The target is a DUF3828 domain-containing protein from a Verrucomicrobiota bacterium.

Target sequence: MADLVFVTHKIMKRSLILTLILIALASQQLTAETAKSVAQSSPEGLVADLYKLDEKKQSPFSQTKDHDLVTKYFSERLAQLIWKDAVKSKGEVGALDADPLYDAQDFDIKKFSLRKSKSEKDSAEVIASFENMGHKTEITFSLVLTKTGWKISDIKYADGRHLVGLLSGK

Starting binder: MLTAEEIRKEFFYLVDVARRGGYPESKIREAEDFFYKHIDVLSEEDRELFIARIKRLYRLRRRRLAR

Predicted starting complex, target first:
């Protein structure tokens, strides 16, 4: 009697834990799908989606085979500059000698946040703020609304460097 | 006394300072000097890593100067 009750109780606890894990995974999946839907329709959502792709090692910055991936995130001019640099560099970051999303070659990111700092009908700014290696970093994304949705038109760093300039040799 | 983790973080920060400034020799030397200051407390793995990063800084400096 006591052994059967103990075994039954153990099975219930393991089943509850598995149920909670499955609920957490399903909630995480649903949240990700909802965030991706919002990402396609908002400036801050697009930038958040780009950071998620970069974390998955699926970054458009070194893409040499899927041009549509590059044009999904970037305006025509910036997409062309990114694509040209990646192809010229054979998939390595050529004129870009670091990850543009972190402005770093090696990183340990903490306290990451996004905020929309400007919002107009057809343009926006989104600011990513984080600590990298214990140092504060702020990166500003300029976005424009196109027929196919919001696109990043430039990335600006606090010291005055900006991605269009870096890729253009200026 | 800095921990090994704190030394790694500061070193990588100094590497990025040198990169952001366009690889000036003075900034590369700051990263080198920091490495040598702490070399005795670094593991062999960390010493190899830091040396590789310093070599990469000089390589990227040469590529930038050749443009």
């Amino acid at each position: 009697m006591a052994d059967l009750v103990f075994v039954t109780h153990k099975i219930m606890k393991r089943s509850l834990i598995l149920t909670l894990i499955l609920i957490a995974l399903a909630s995480q999946q649903l949240t990700a799908e909802t965030a991706k839907s919002v990402a396609q329709s908002s400036p801050e959502g697009l930038v958040a989606d780009l950071y998620k792709l970069d974390e998955k090692k699926q970054s458009p910055f070194s893409q040499t085979k899927d041009h549509d991936l590059v044009t999904k995130y970037f305006s025509e001019r910036l997409a062309q500059l990114i694509w040209k640099d990646a192809v010229k560099s054979k998939g390595e970051v050529g004129a870009l000698d670091a990850d543009p999303l972190y402005d770093a070659q090696d990183f340990d990111i903490k306290k990451f946040s996004l905020r929309k700092s400007k919002s107009e009908k057809d343009s926006a700014e989104v600011i990513a703020s984080f600590e990298n290696m214990g140092h504060k970093t702020e990166i500003t994304f300029s976005l424009v609304l196109t027929k196919t949705g919001w696109k990043i038109s430039d990335i600006k760093y606090a010291d005055g460097r900006h991605l269009v300039g870096l890729l253009s040799g200026k | 006394m800095l921990t090994a983790e704190e030394i790694r973080k500061e070193f990588f920060y100094l590497v990025d300072v040198a990169r952001r400034g366009g690889y000036p020799e003075s900034k590369i030397r700051e990263a080198e000097d920091f490495f040598y200051k702490h070399i005795d407390v670094l593991s062999e793995e960390d010493r190899e890593l830091f040396i590789a990063r310093i070599k990469r800084l000089y390589r990227l400096r040469r590529r930038r100067l050749a443009r």

All structures and binding changes described here are computed predictions, not laboratory measurements.

What happens with glutamine in place of the binder's Glu10, which hydrogen-bonds to target His135, and tyrosine in place of Phe12, which rests against target Asp106 and Met133? The mutant is a poorer predicted binder than its parent, the starting design. Both new residues keep those contacts, but binder Arg56 loses its hold on target Gln105 and Asp106. Either substitution could be responsible.

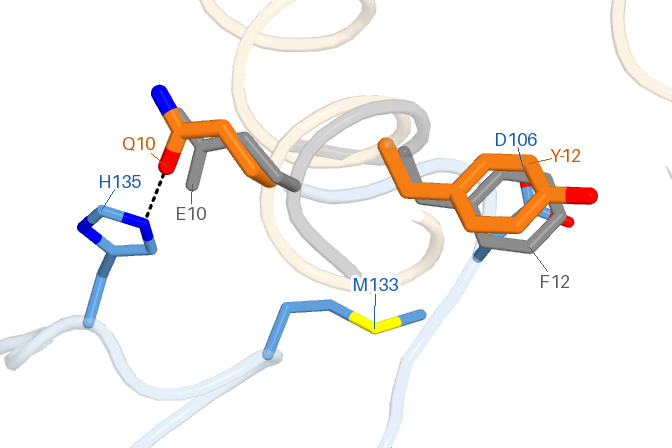
Gln10 and Tyr12 near target Asp106, Met133 and His135, with old side chains gray, new ones orange and target residues blue. These views use one predicted model apiece and draw its polar contacts as dashes; only those that persist from model to model count as bonds in the text.

What about glutamine in place of both Phe12, beside the target's Asp106 and Met133, and Tyr13, which lies against its His135? Predicted binding is far weaker, and the binder cannot be placed reliably. Losing two aromatic rings probably removes useful packing, though their shares cannot be separated.

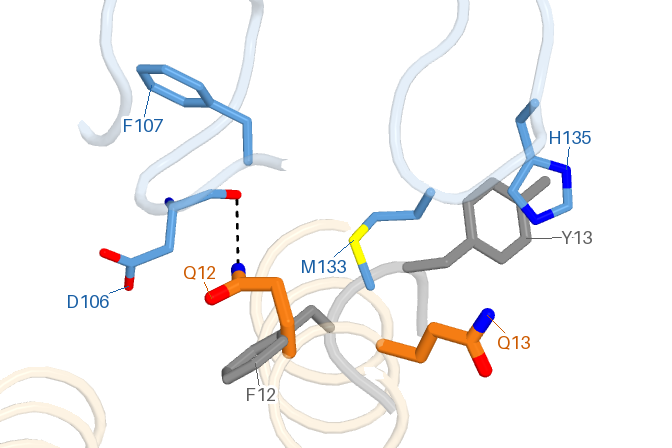
Glutamine in place of Phe12 and Tyr13, with target Asp106, Phe107, Met133 and His135.

How does phenylalanine fare in place of Tyr23, a binder loop residue that touches and hydrogen-bonds to target Asp97? The substitution is predicted to be deleterious. Phe23 only grazes Asp97, suggesting that the tyrosine hydroxyl is what engages this carboxylate.

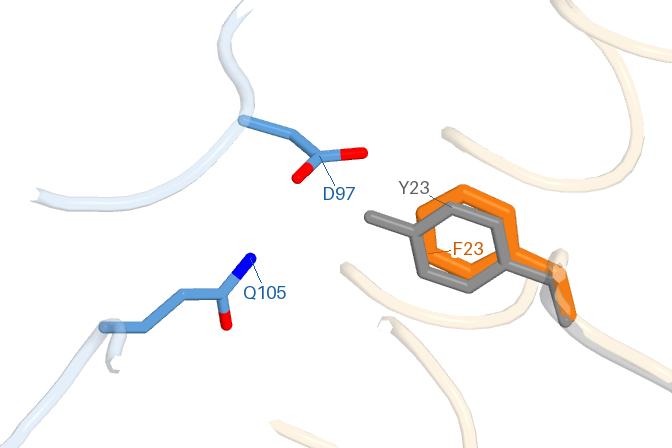
Phenylalanine in place of Tyr23, with target Asp97 and Gln105.

Binder Arg20 forms a salt bridge and a backbone hydrogen bond with target Asp103, and lies against the like-charged target Arg161. What does phenylalanine do in its place? It is expected to reduce affinity greatly, and no dependable pose emerges. A nonpolar ring is probably ill suited to these charged neighbors.

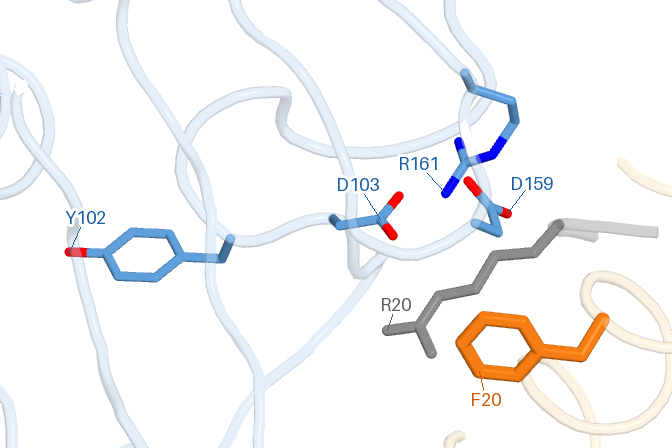
Phenylalanine in place of Arg20, with target Tyr102, Asp103, Asp159 and Arg161.

And lysine in place of that same Arg20, between the target's Asp103 and Arg161? This mutant is predicted to bind more tightly and becomes the parent. Lys20 keeps the salt bridge and the Arg161 contact but loses the backbone hydrogen bond, while binder Lys9 shifts from target Asp108 and Met133 to Gly134 and His135. The slimmer side chain may fit better, though the contacts offer no clear explanation.

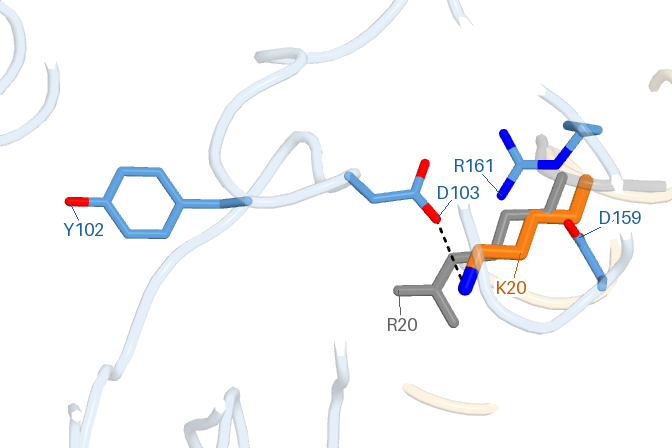
Lysine in place of Arg20, with target Tyr102, Asp103, Asp159 and Arg161.

What follows from threonine in place of Tyr13, the binder's ring against target His135? The mutant scores below the parent. Thr13 gains a hydrogen bond to His135, but this apparently cannot make up for the broad contact of a ring.

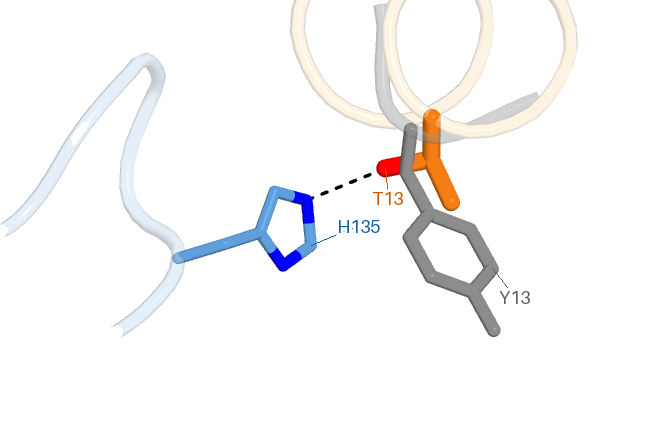
Threonine in place of Tyr13, with target His135.

Binder Lys9 now touches target Gly134 and His135, with a backbone hydrogen bond to the latter. What is the effect of glutamate in its place? The charge reversal is predicted to be neutral, and the parent stays. Glu9 keeps the hydrogen bond and lies against Met133 and Gly134, so in this pose the charge seems unimportant.

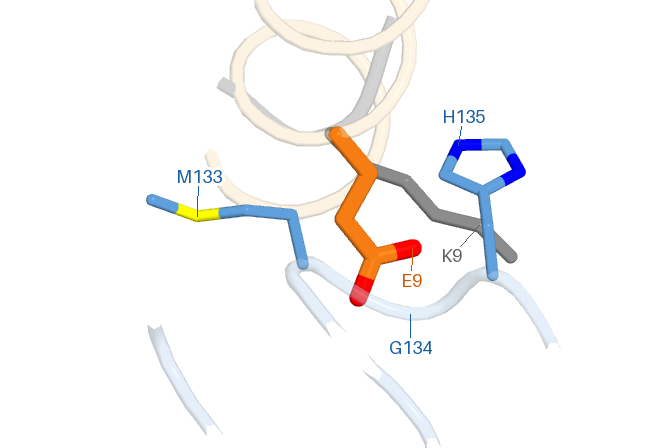
Glutamate in place of Lys9, with target Met133, Gly134 and His135.

How about methionine in place of Arg63, in the binder's third helix, where it hydrogen-bonds to the backbone of target Val93? Predicted binding hardly changes, and Arg63 is retained. Met63 nestles against Val93, and binder Arg67 picks up a hydrogen bond to the backbone of target Gly94. Together these may offset the lost bond.

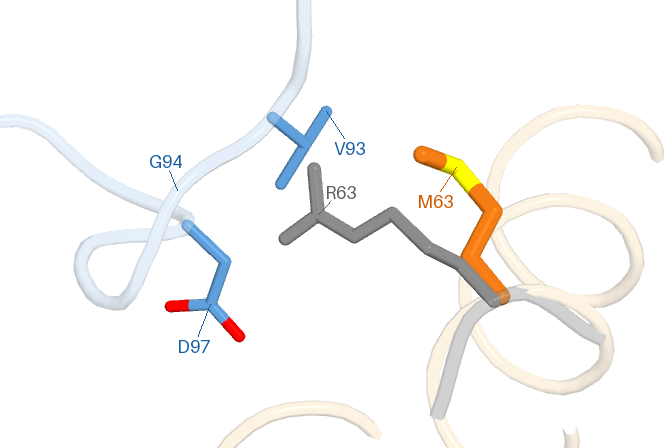
Methionine in place of Arg63, with target Val93, Gly94 and Asp97.

What does phenylalanine do in place of Tyr13, next to target His135? The mutant scores level with the parent and is not adopted. Phe13 keeps the contact, which suggests that the ring matters here and the hydroxyl is dispensable.

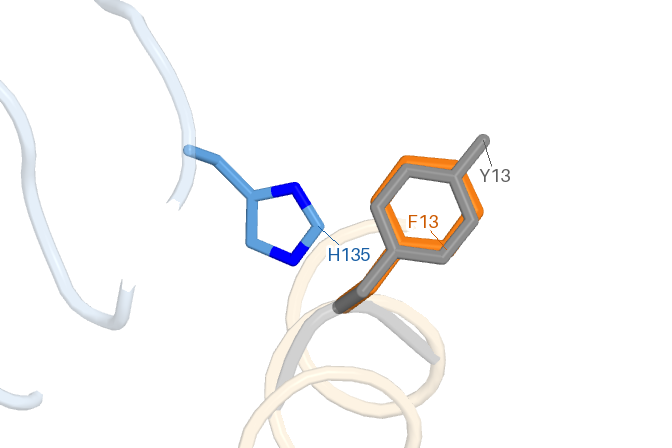
Phenylalanine in place of Tyr13, with target His135.

What comes of asparagine in place of Asp16, a first-helix residue that only brushes target Asp103 in the parent? The substitution is expected to enhance affinity and is carried forward. Asn16 hydrogen-bonds to the Asp103 backbone and touches target Ala104. Binder Lys9 returns to Asp108 and Met133, and Glu10 regains its bond to His135. The amide probably helps by supplying a hydrogen-bond donor and removing a negative charge beside an acidic loop.

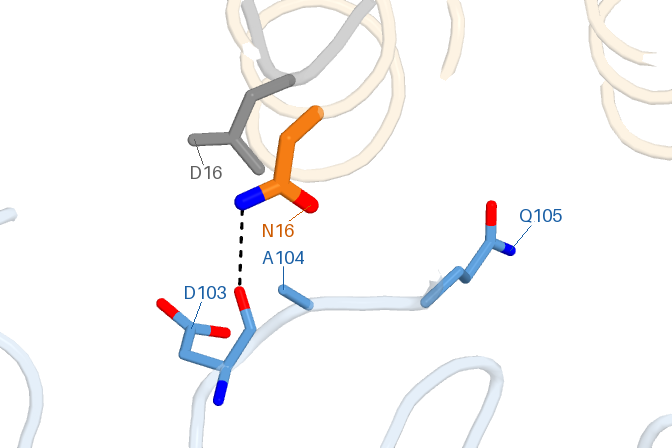
Asparagine in place of Asp16, with target Asp103, Ala104 and Gln105.

Binder Arg19 forms salt bridges with target Asp97 and Asp103, hydrogen-bonds to the Asp103 backbone and touches Ala98 and Gln105. What happens with glutamine in its place? The mutant is a much poorer predicted binder. Gln19 hydrogen-bonds to Asp97 and touches Gln105, but both salt bridges are gone, which likely accounts for the drop.

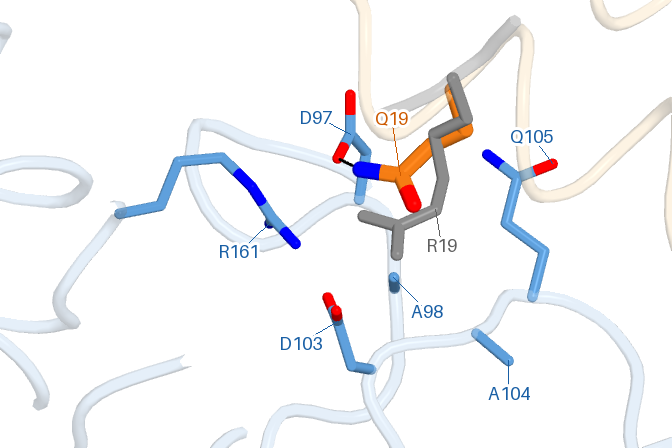
Glutamine in place of Arg19, with target Asp97, Ala98, Asp103, Ala104, Gln105 and Arg161.

What about isoleucine in place of Glu10, the partner of target His135, together with tyrosine in place of Arg19, which links the two target aspartates? The pair is predicted to be strongly deleterious. Ile10 makes no lasting contact. Tyr19 lies along target Asp97, Ala98 and Asp103 through Gln105, and hydrogen-bonds to Asp103. This broad contact probably cannot replace the salt bridges, although Ile10 may share the blame.

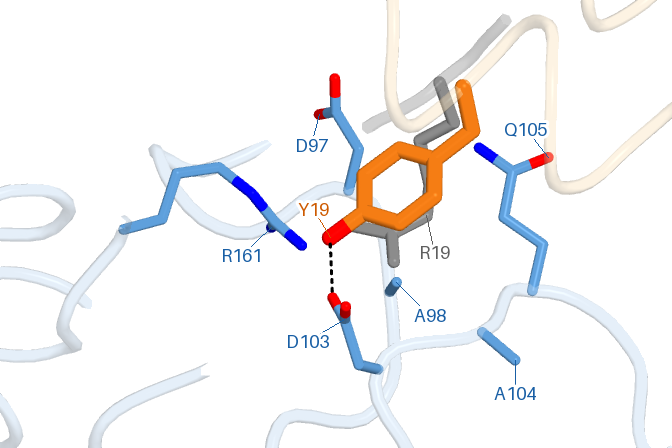
Tyrosine in place of Arg19, with target Asp97, Ala98, Asp103, Ala104, Gln105 and Arg161.

How does the binder fare with glutamine in place of Lys20, now against target Arg161, and arginine in place of Tyr23, which hydrogen-bonds to target Asp97? Predicted affinity is about the same, so the parent stands. Gln20 touches Arg161 and hydrogen-bonds to Asp103, and Arg23 forms a salt bridge with Asp97, while binder Arg56 loses its own with target Asp106. Both positions seem to accept other polar partners, though opposing effects could be cancelling.

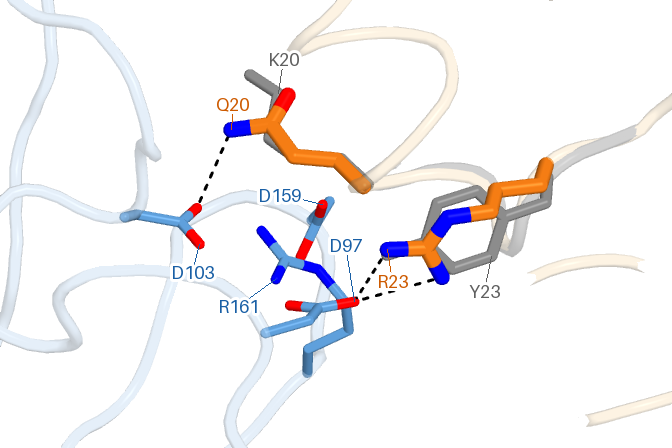
Gln20 and Arg23, with the old binder overlaid on the new pose, near target Asp97, Asp103, Asp159 and Arg161.

And valine in place of Tyr23, with its hydrogen bond to target Asp97? This mutant is predicted to bind more weakly. Val23 has no persistent contact and the binder shifts, with its Arg64 pairing with Asp97 and its Arg19 losing some packing. Like phenylalanine, valine has no polar group to offer Asp97, which is the likely trouble.

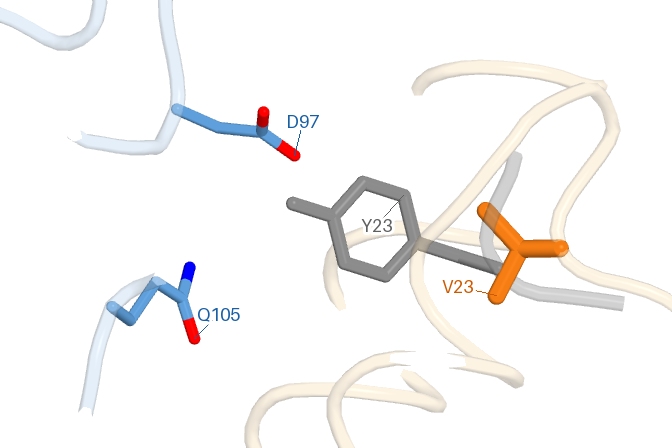
Valine in place of Tyr23, with target Asp97 and Gln105.

What results from valine in place of Ala4, which has no regular contact with the target, plus histidine in place of Tyr13, against target His135? The mutant is a better predicted binder and becomes the parent. Val4 stays clear of the target, and His13 keeps a ring against His135. Binder Lys20 gains contact with target Asp103 and Arg53 with Gln105, while Arg56 trades its Asp106 salt bridge for a hydrogen bond to the Asp97 backbone. A subtle reseating may explain the gain, but neither substitution can be credited alone.

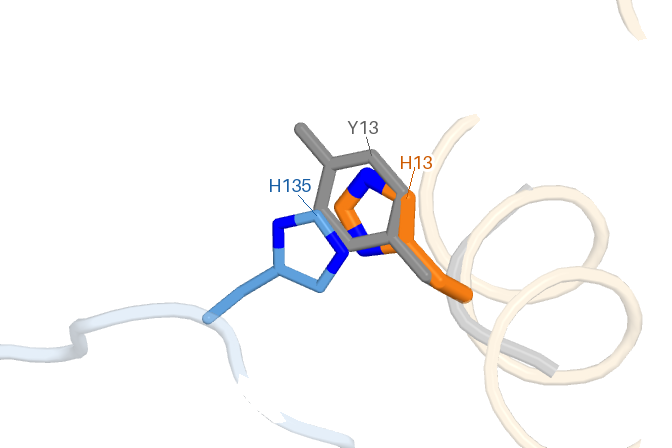
Histidine in place of Tyr13, with target His135.

What does lysine do in place of Arg19, which still bridges target Asp97 and Asp103? The mutant scores far below the parent, and its position on the target is uncertain. Charge alone appears insufficient: arginine's broad guanidinium group can probably engage both carboxylates and the backbone in a way that a single amine cannot.

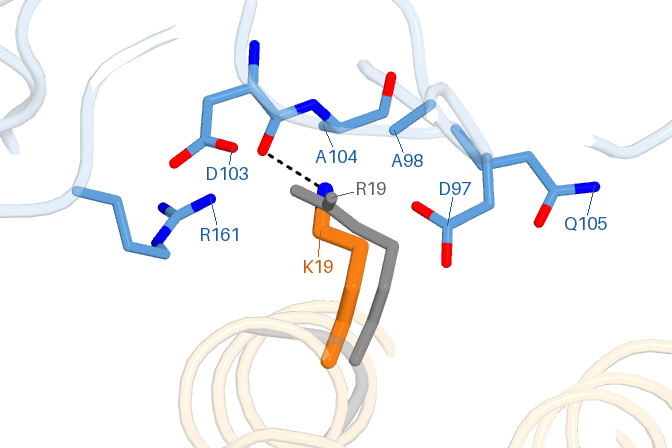
Lysine in place of Arg19, with target Asp97, Ala98, Asp103, Ala104, Gln105 and Arg161.

Binder Arg63 now lies against target Val93 and hydrogen-bonds to the backbone of Val93 and Gly94. What about serine in its place? It is expected to reduce affinity. Ser63 loses touch with the target, although binder Arg64 takes up a bond to Gly94. Since methionine was tolerated in an earlier parent, reach probably matters more here than charge.

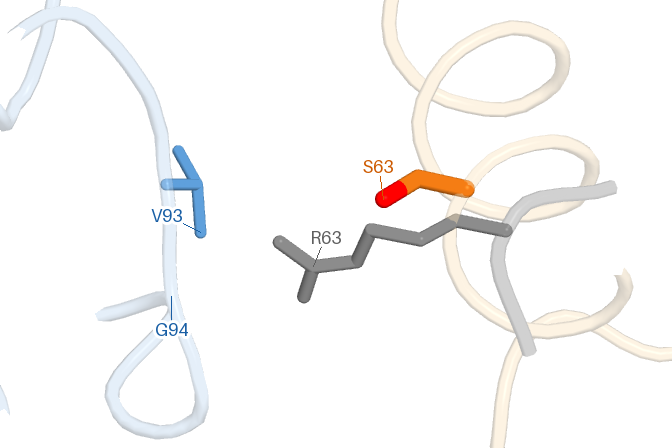
Serine in place of Arg63, with target Val93 and Gly94.

What happens with leucine in place of Asn16, which hydrogen-bonds to the backbone of target Asp103 and touches Ala104? The mutant is predicted to bind much more weakly. Leu16 makes only glancing contact with Asp103, and binder Lys9 loses its salt bridge with target Asp108. Leucine is also uncharged, so asparagine's advantage likely depends on its hydrogen bonding.

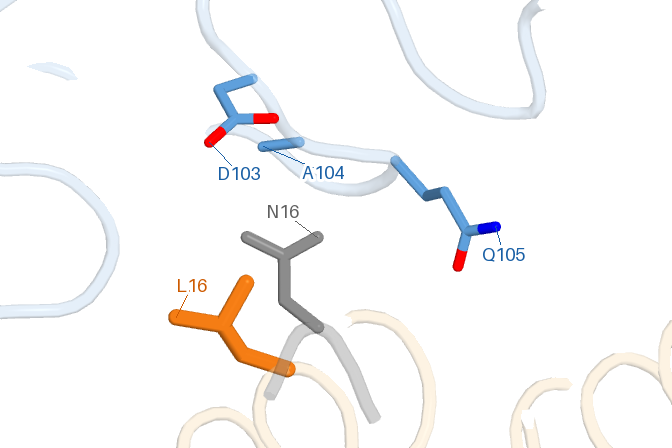
Leucine in place of Asn16, with target Asp103, Ala104 and Gln105.

The best design overall carries Val4, His13, Asn16 and Lys20. It has a confidently modelled interface and is a far better predicted binder than the starting design.

Final binder: MLTVEEIRKEFFHLVNVARKGGYPESKIREAEDFFYKHIDVLSEEDRELFIARIKRLYRLRRRRLAR

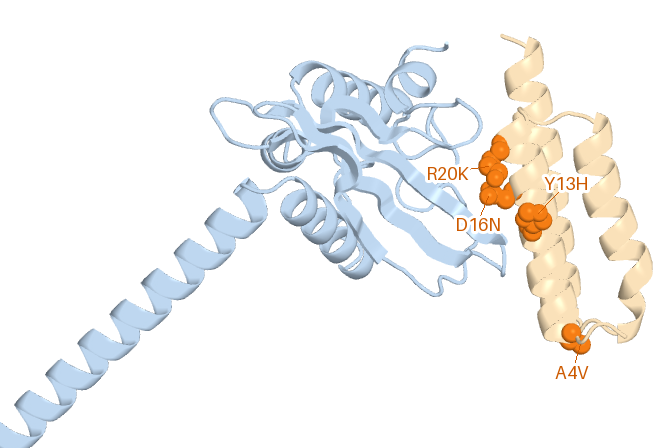
The final complex, with the target pale blue, the binder pale orange and side chains that differ from the start as orange spheres.

What, then, does this target want from a binder? The predictions favor precise polar contacts with its acidic loops. At the center are binder Arg19, bridging target Asp97 and Asp103, and Asn16, bonded to the Asp103 backbone. Beside them, position 20 favors lysine over arginine, and position 23 a long hydrogen-bond donor for Asp97, such as tyrosine. Position 13 favors an aromatic ring against target His135, and position 63 a side chain long enough to reach Val93. Binder Phe12, Arg53, Arg56 and Leu60 complete the modelled interface around target Met133, Asp106, Gln105 and Val93, but were never changed on their own. The predictions argue against replacing Arg19, even with lysine, against nonpolar side chains at 16, 20 and 23, and against short ones at 13 and 63.